Minibinder substitutions against AcuB

The target was acetoin utilization protein AcuB from Gallaecimonas.

Target sequence: MKVAQAMTTRVVHVYMDTALKEIGDIFAQRPFFHLPVLDEDNRFAGFVSLVDYQANTTPFLNTPAERNVDRELLKKPAHQVMTRQVPTLMPEQDLVSAAKLLLENHYSCLPVVDGDGQLLGVLSWKDVMRIGIAQAERLPADSFL

Starting binder: MEEEEERRERRRRKIKKIIEIFKKFEELEEGMRRGYFDREAIERTWKMLVDALEEILKILKKQ

Co-folded model of the target and the binder:
Amino acid sequence: MKVAQAMTTRVVHVYMDTALKEIGDIFAQRPFFHLPVLDEDNRFAGFVSLVDYQANTTPFLNTPAERNVDRELLKKPAHQVMTRQVPTLMPEQDLVSAAKLLLENHYSCLPVVDGDGQLLGVLSWKDVMRIGIAQAERLPADSFL
Amino acid sequence: MEEEEERRERRRRKIKKIIEIFKKFEELEEGMRRGYFDREAIERTWKMLVDALEEILKILKKQ
């Protein structure tokens, strides 16, 4: 079974000069995911996690104690805060091997790219669960004990 | 024959439990989108989800 059979292909992403303000608005809607960051040619450049976002903001934002320097933090581009060293997957890669990478290295998702580094999708824990449950429902009674 | 039926029933119960854990995690995610955040419930459900994912990996190996 291949990564392409399980991956999500319609992925919310941002660009290297997307400001943290927009990234924060996206996280407010879905607080527990990584955002892929793309370059100008739509090649995968890195992830901004919720942790990356929080590490580059202050608790004073949107409070009476907010200062001008606190708001300037929201102008930072994604490329200044993103995690660059992220394993990538290929769509033809073995799904079990890819899912083990998620487990062993504590990734919630990994990017799936083509030979040119163009983002094709992501493989997440939800994707692995969905295809695994569907596969389990088709197996003979004793095959998974 | 009865042993095969018992194994088939254990498999169905295990799959049902895995599905229930996945649905529970989806409910917690939906609650967080609406502003309800219960870190302890998420962490407990995540631990159960990790165990379910390990069982799923065994299933995927047998393709």
């Amino acid at each position: 079974m291949k990564v392409a059979q399980a991956m999500t292909t319609r992925v919310v992403h941002v660009y290297m000069d997307t400001a943290l303000k927009e990234i924060g608005d996206i996280f407010a809607q879905r607080p527990f995911f990584h955002l892929p960051v793309l370059d100008e040619d739509n090649r995968f450049a890195g992830f901004v996690s919720l942790v990356d976002y929080q590490a580059n903001t202050t608790p004073f934002l949107n409070t009476p104690a907010e200062r001008n320097v606190d708001r300037e933090l929201l102008k930072k581009p994604a490329h200044q805060v993103m995690t660059r060293q992220v394993p990538t997957l290929m769509p033809e890669q073995d799904l079990v091997s890819a899912a083990k990478l998620l487990l062993e290295n504590h990734y919630s998702c990994l990017p799936v790219v083509d030979g040119d580094g163009q983002l094709l999708g992501v493989l997440s824990w939800k994707d692995v669960m969905r295809i695994g449950i569907a596969q389990a429902e088709r197996l003979p009674a004793d095959s998974f004990l | 024959m009865e042993e095969e039926e018992e194994r088939r029933e254990r498999r169905r119960r295990k799959i049902k439990k895995i599905i229930e854990i996945f649905k529970k995690f989806e409910e917690l995610e939906e609650g967080m989108r609406r502003g309800y955040f219960d870190r302890e419930a998420i962490e407990r459900t995540w631990k159960m989800l990790v165990d379910a994912l390990e069982e799923i990996l065994k299933i995927l190996k047998k393709q």

All structures and outcomes here were computed, and none was tested experimentally.

1. K62I. Binder K62, in helix 2, hydrogen-bonded to the backbone of target S143 and lay against F144. Predicted binding held steady relative to the reference (the best design so far, here the starting one). I62 kept the F144 contact without the hydrogen bond, which suggested that the bond mattered little. The substitution was not kept.

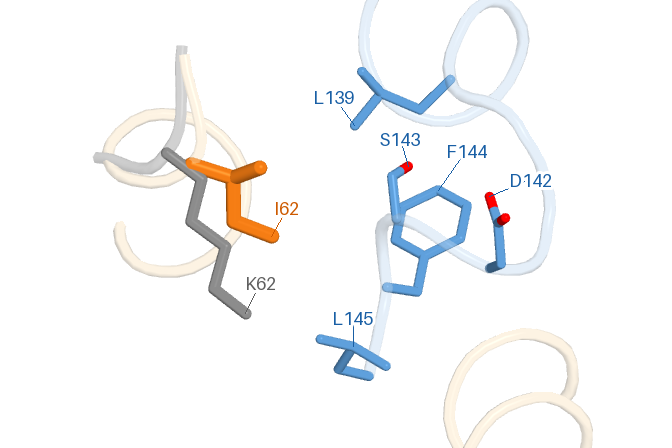
K62I near target S143 and F144, with the old side chain in gray, the new one in orange and target residues in blue. Throughout, dashed lines are the polar contacts of just the one model drawn; the description keeps to bonds found in a majority of the models.

2. Q63L. The binder's last residue, Q63, only grazed target Q135. The substitution had no appreciable effect on the modelled interaction and was dropped. L63 rested against target Q135 and L139, but contacts made by a chain end may have been too mobile to help.

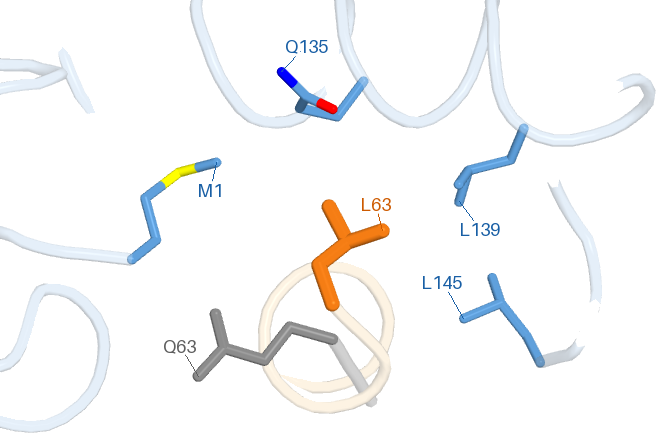
Q63L with target Q135 and L139.

3. R11Q/I19T/I56A/I59V. In binder helix 1, R11 hydrogen-bonded to the backbone of target A136 and L139 and touched A141 and F144, while I19 met target I133. In helix 2, I56 covered target V128, G132 and I133, and I59 met Q135, A136 and F144. Predicted binding trailed that of the reference, which stood. The mutant could not be placed reliably on the target. Shrinking three isoleucines probably removed too much nonpolar surface, though no single substitution could be blamed.

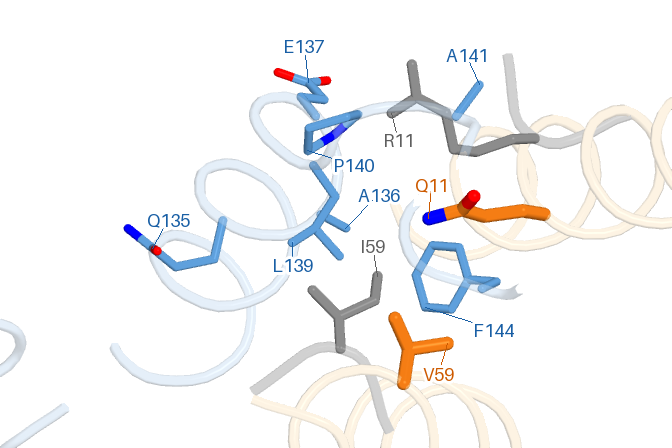
R11Q and I59V with target Q135, A136, L139 and F144.

4. L53Y. Binder L53, in helix 2, sat against target W125, V128 and M129. The substitution made predicted binding much stronger, and this mutant became the reference. Y53 kept those neighbors, reached target A99 and L103, and hydrogen-bonded to the A99 backbone. The ring apparently filled a nonpolar space between two target helices that leucine had only partly occupied, with its hydroxyl finding a partner at the far end. Elsewhere, binder R33 gained hydrogen bonds to the backbone of target F27 and R30.

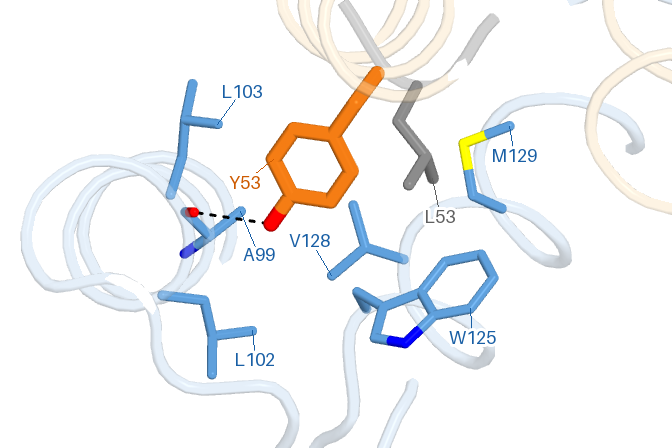
L53Y among target A99, L103, W125, V128 and M129.

5. R7Q/F37L/A52L/I59L. Binder R7 brushed target A141 and D142, and A52 brushed M129. F37, in the binder's loop, had no consistent partner, while I59 lay against target Q135, A136 and F144. Incorporating the set was predicted to reduce affinity sharply, and it was discarded. No dependable complex emerged. A leucine at 52 might have crowded the interface or the binder's own core, but the cause remained unresolved.

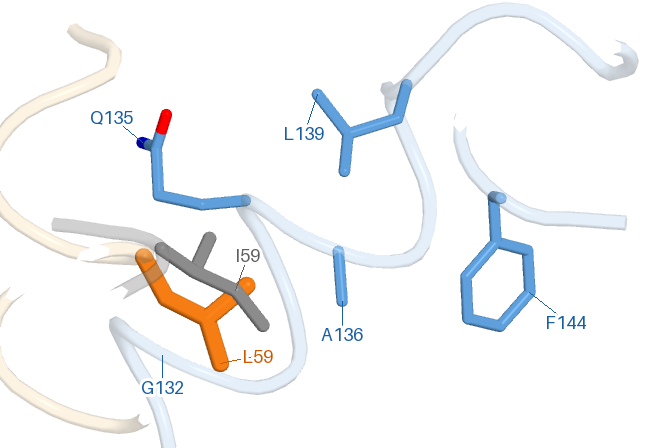
I59L with target Q135, A136 and F144.

6. F22Y/K62Y. Binder F22, in helix 1, contacted target W125, K126, M129 and R130, and K62 hydrogen-bonded to the target S143 backbone. The mutant was predicted to be a weaker binder than the reference and was set aside. Y22 lost target R130, while Y62 kept the hydrogen bond and lay against L139, S143 and F144. Binder R33 traded its bonds to the backbone of target F27 and R30 for one to A28. The added hydroxyl at 22 may have fitted poorly, although it was not tested alone.

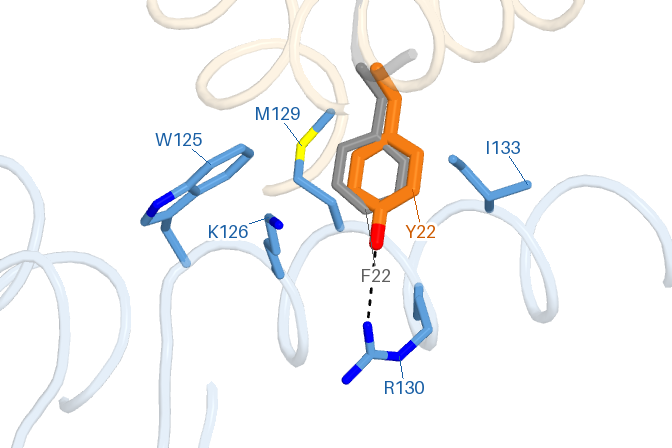
F22Y with target W125, K126, M129 and R130.

7. R11Q/K61E. Binder R11 bonded to the backbone of target A136 and L139 and touched A141 and F144. K61, in helix 2, touched target V96 and sat near the positive K100. Predicted binding improved, and the pair entered the reference. Q11 retained only F144, whereas E61 kept V96 and formed a salt bridge with K100. Turning repulsion into attraction was the likeliest explanation, though the substitutions were not separated.

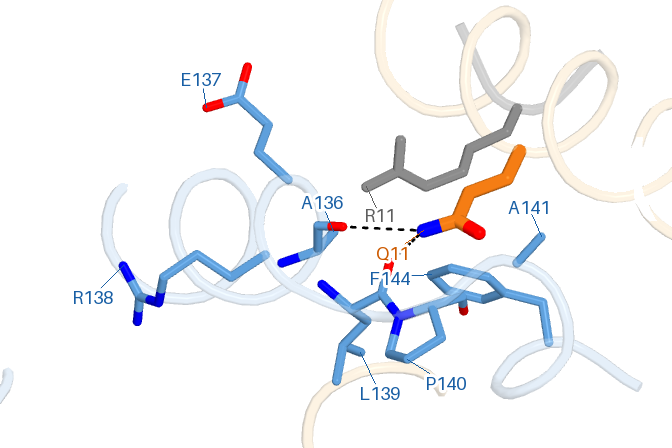
R11Q with target A136, L139, A141 and F144.

8. A52V/L60H. In binder helix 2, A52 was in slight contact with target M129, and L60 rested on target M1 and G132. The pair was strongly unfavorable for the modelled interaction and was not kept. The mutant's position on the target was uncertain. A polar histidine may have suited the leucine's niche poorly, and valine, which favors helices less than alanine, could have added to the cost.

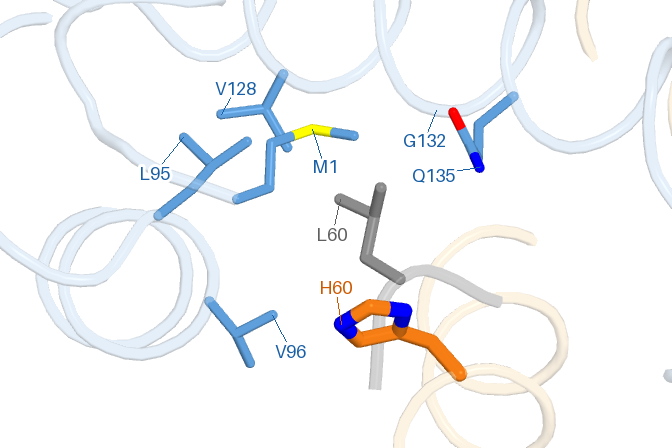
L60H, overlaid on the reference pose, with target M1 and G132.

9. F25Y. Binder F25, in helix 1, leaned on target W125. Predicted binding resembled that of the reference, so F25 stayed. Y25 made the same contact, which suggested that the ring did the work and the hydroxyl was merely tolerated.

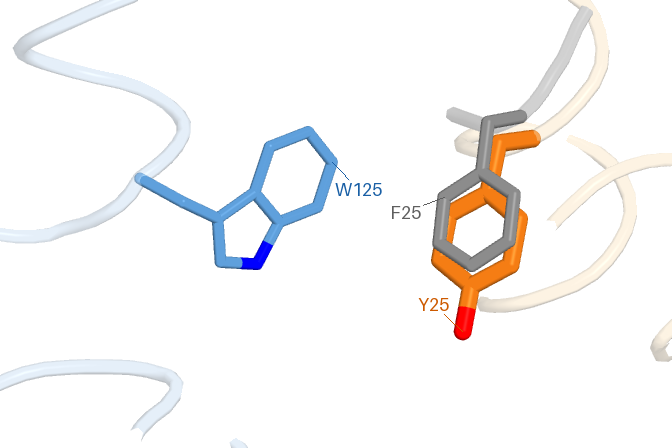
F25Y beside target W125.

10. R33E/E61F. Binder R33, in helix 1, lay against target P31 and F33. Binder E61 touched target V96 and paired with K100. The substitutions made predicted binding far weaker and were dropped. No trustworthy pose was obtained. Phenylalanine could not form the salt bridge, and glutamate shortened the side chain facing the target loop and reversed its charge; either could have been responsible.

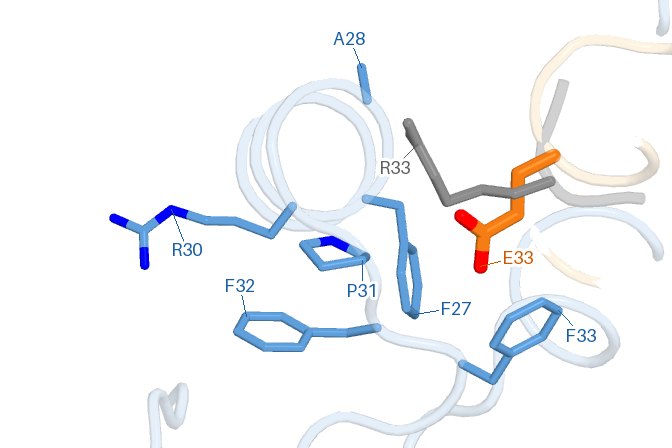
R33E, overlaid on the reference pose, with target P31 and F33.

11. R7P/F22L/K47R/E54K. In binder helix 1, R7 touched target L145, and F22 contacted W125, K126, M129 and R130. In helix 2, K47 had no regular partner and E54 skimmed target L103. Incorporating the set was predicted to boost affinity, and all four were carried forward. P7 and R47 made no lasting target contact. L22 kept target W125 and M129, and K54 settled against L103, presumably through its aliphatic stem. Binder I15 also gained target E137, and binder W46 regained W125. A smaller residue at 22 may have let the helices seat better, but the contacts did not single out a cause.

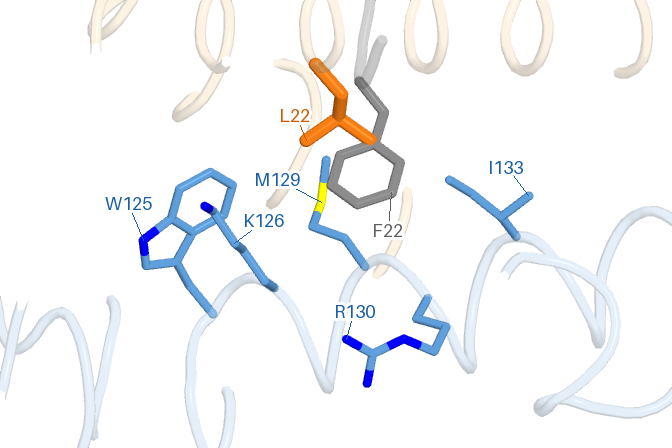
F22L with target W125, K126, M129 and R130.

12. F37W/L49I. F37, in the binder's loop, just reached target Q54, and L49, in helix 2, contacted target W125. The mutant was predicted to be a stronger binder than the reference and replaced it. W37 lay against target V51, while I49 kept W125. The larger ring plausibly extended the nonpolar interface, though a better fit of isoleucine could also have contributed.

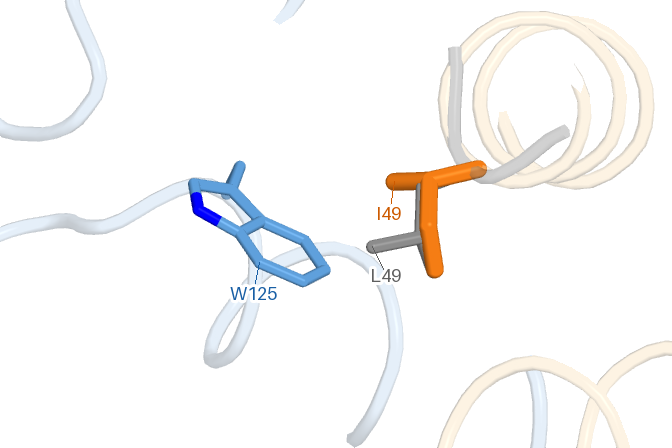
L49I beside target W125.

13. V50I/I56A. In binder helix 2, V50 grazed target L103, and I56 spanned target V128, M129, G132 and I133. Predicted binding worsened, and the reference was retained. I50 still hardly reached L103, and A56 kept only M129. Binder E29 and M32 lost target F33, and M32 lost its backbone hydrogen bond to target Q54. Because glycine has no side chain, the surface at target G132 probably needed a bulky partner, and alanine left a gap.

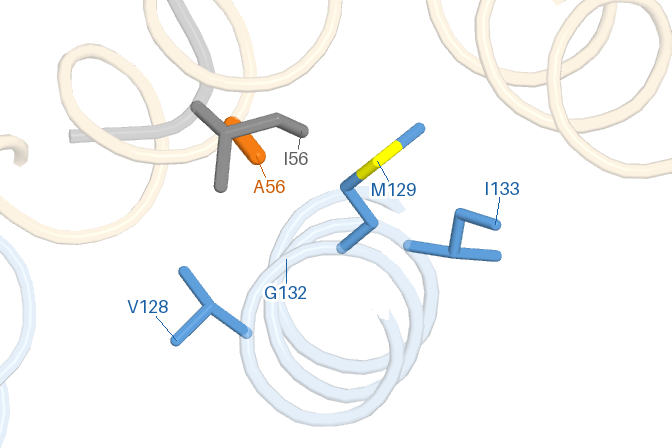
I56A with target V128, M129, G132 and I133.

14. I59V. Binder I59, in helix 2, rested on target A136. The substitution had essentially no effect on the modelled interaction and was not adopted. V59 touched target Q135, A136, L139 and F144, and binder Q11 and K14 gained hydrogen bonds to the backbone of target D142 and F144, respectively. Such contacts with the target's C-terminal tail seemed to be worth little, perhaps because it was flexible.

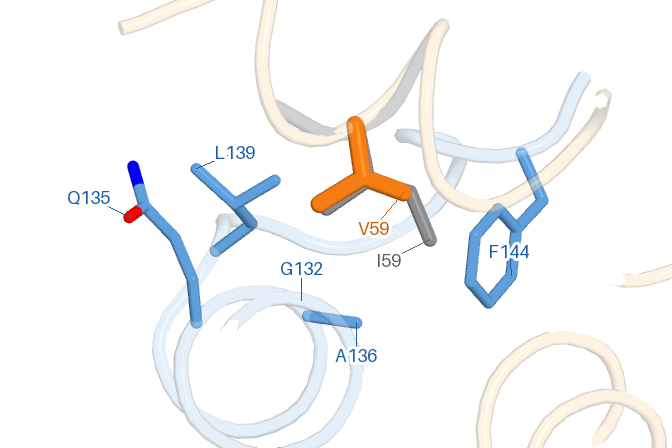
I59V with target Q135, A136, L139 and F144.

15. R8K/I18R/A52V/K54A. In binder helix 1, R8 had no stable partner and I18 lightly touched target M129 and I133. In helix 2, A52 skimmed target M129 and K54 lay on L103. Predicted binding fell short of that of the reference, and the set was discarded. K8 hydrogen-bonded to the target L139 backbone and touched A141, R18 met L145, and V52 pressed against M129. However, A54 no longer reached target L103, and binder L22 lost M129. The gains along the tail apparently did not offset losses on the target's helices.

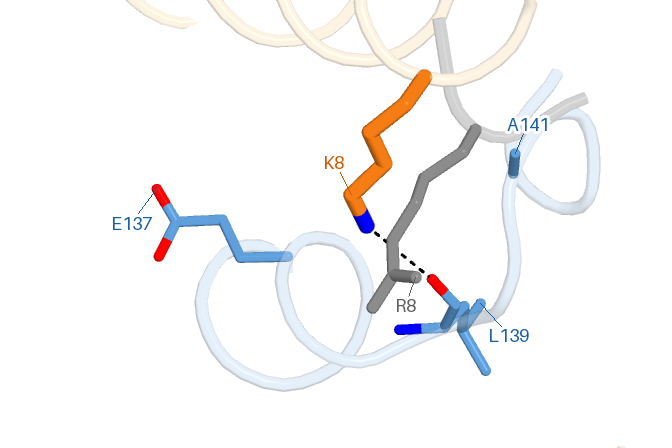
R8K, with the reference overlaid on the mutant's pose, near target L139 and A141.

16. I15E/Y53F/I56A/Q63E. Binder I15, in helix 1, contacted target I133 and A136. Y53 filled its pocket and bonded to the target A99 backbone, I56 covered target V128, M129, G132 and I133, and Q63 brushed Q135. The substitutions made predicted binding much weaker and were not kept. E15 lost target I133, A56 again held only M129, and E63 touched M1 and Q135. F53 stayed in the pocket and reached target L102, but lost M129 and the hydrogen bond. Removing that bond, opening a gap at 56 and placing a charge by a nonpolar patch probably all contributed.

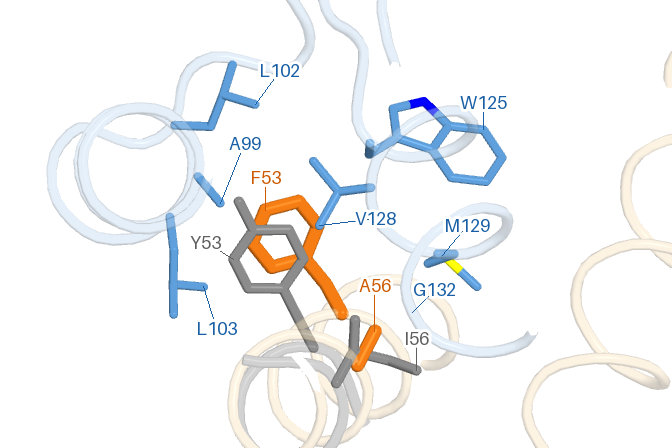
Y53F and I56A with target A99, L103, W125, M129 and G132.

17. I49K/L57I. In binder helix 2, I49 contacted target W125 and L57 contacted target A99. Incorporating the pair was predicted to reduce affinity greatly, so the reference stood. K49 still touched W125, and I57 met A99 and K100. However, binder W46 lost target W125, and binder Q11 and M32 lost their hydrogen bonds to target A136 and Q54. A charge in the nonpolar cluster around W125 was a plausible cause, though the branched isoleucine at 57 could not be excluded.

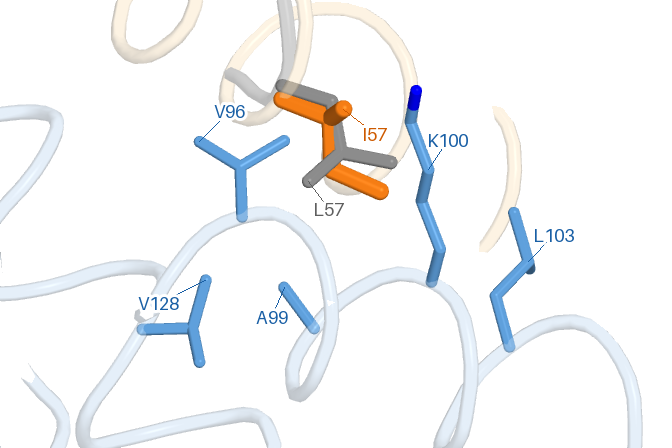
L57I with target A99 and K100.

The best design overall was mutant 12, which carried R7P/R11Q/F22L/F37W/K47R/L49I/L53Y/E54K/K61E. It had a confidently modelled interface and was predicted to bind far better than the starting binder.

Final binder: MEEEEEPRERQRRKIKKIIEILKKFEELEEGMRRGYWDREAIERTWRMIVDAYKEILKILEKQ

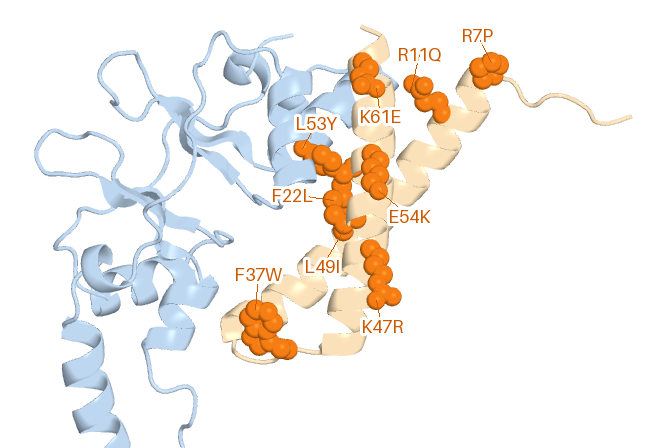
The final complex, with the target in pale blue, the binder in pale orange and side chains that differ from the start as orange spheres.

The predictions favored a binder that covered the nonpolar surface formed by target A99, L103, W125, V128, M129, G132 and I133. Tyrosine at binder position 53, filling the pocket and bonding to the target A99 backbone, was the only substitution shown to help on its own. Around it, the favored design had bulky aliphatic residues at 15, 56, 57 and 60, and enclosed target W125 with L22, F25, W46 and I49; tyrosine also served at 25. At the edges, it paired binder E61 with target K100 and binder E29 with target K126, and placed binder R33 on target P31 and F33, W37 on target V51, and K54 on target L103.

The predictions disfavored mutants with alanine at 56, larger residues at 52, a charge at 15 or 49, histidine at 60, or R33E/E61F, although each was tried only in combination. Extra contacts with the target's C-terminal tail brought no evident predicted benefit.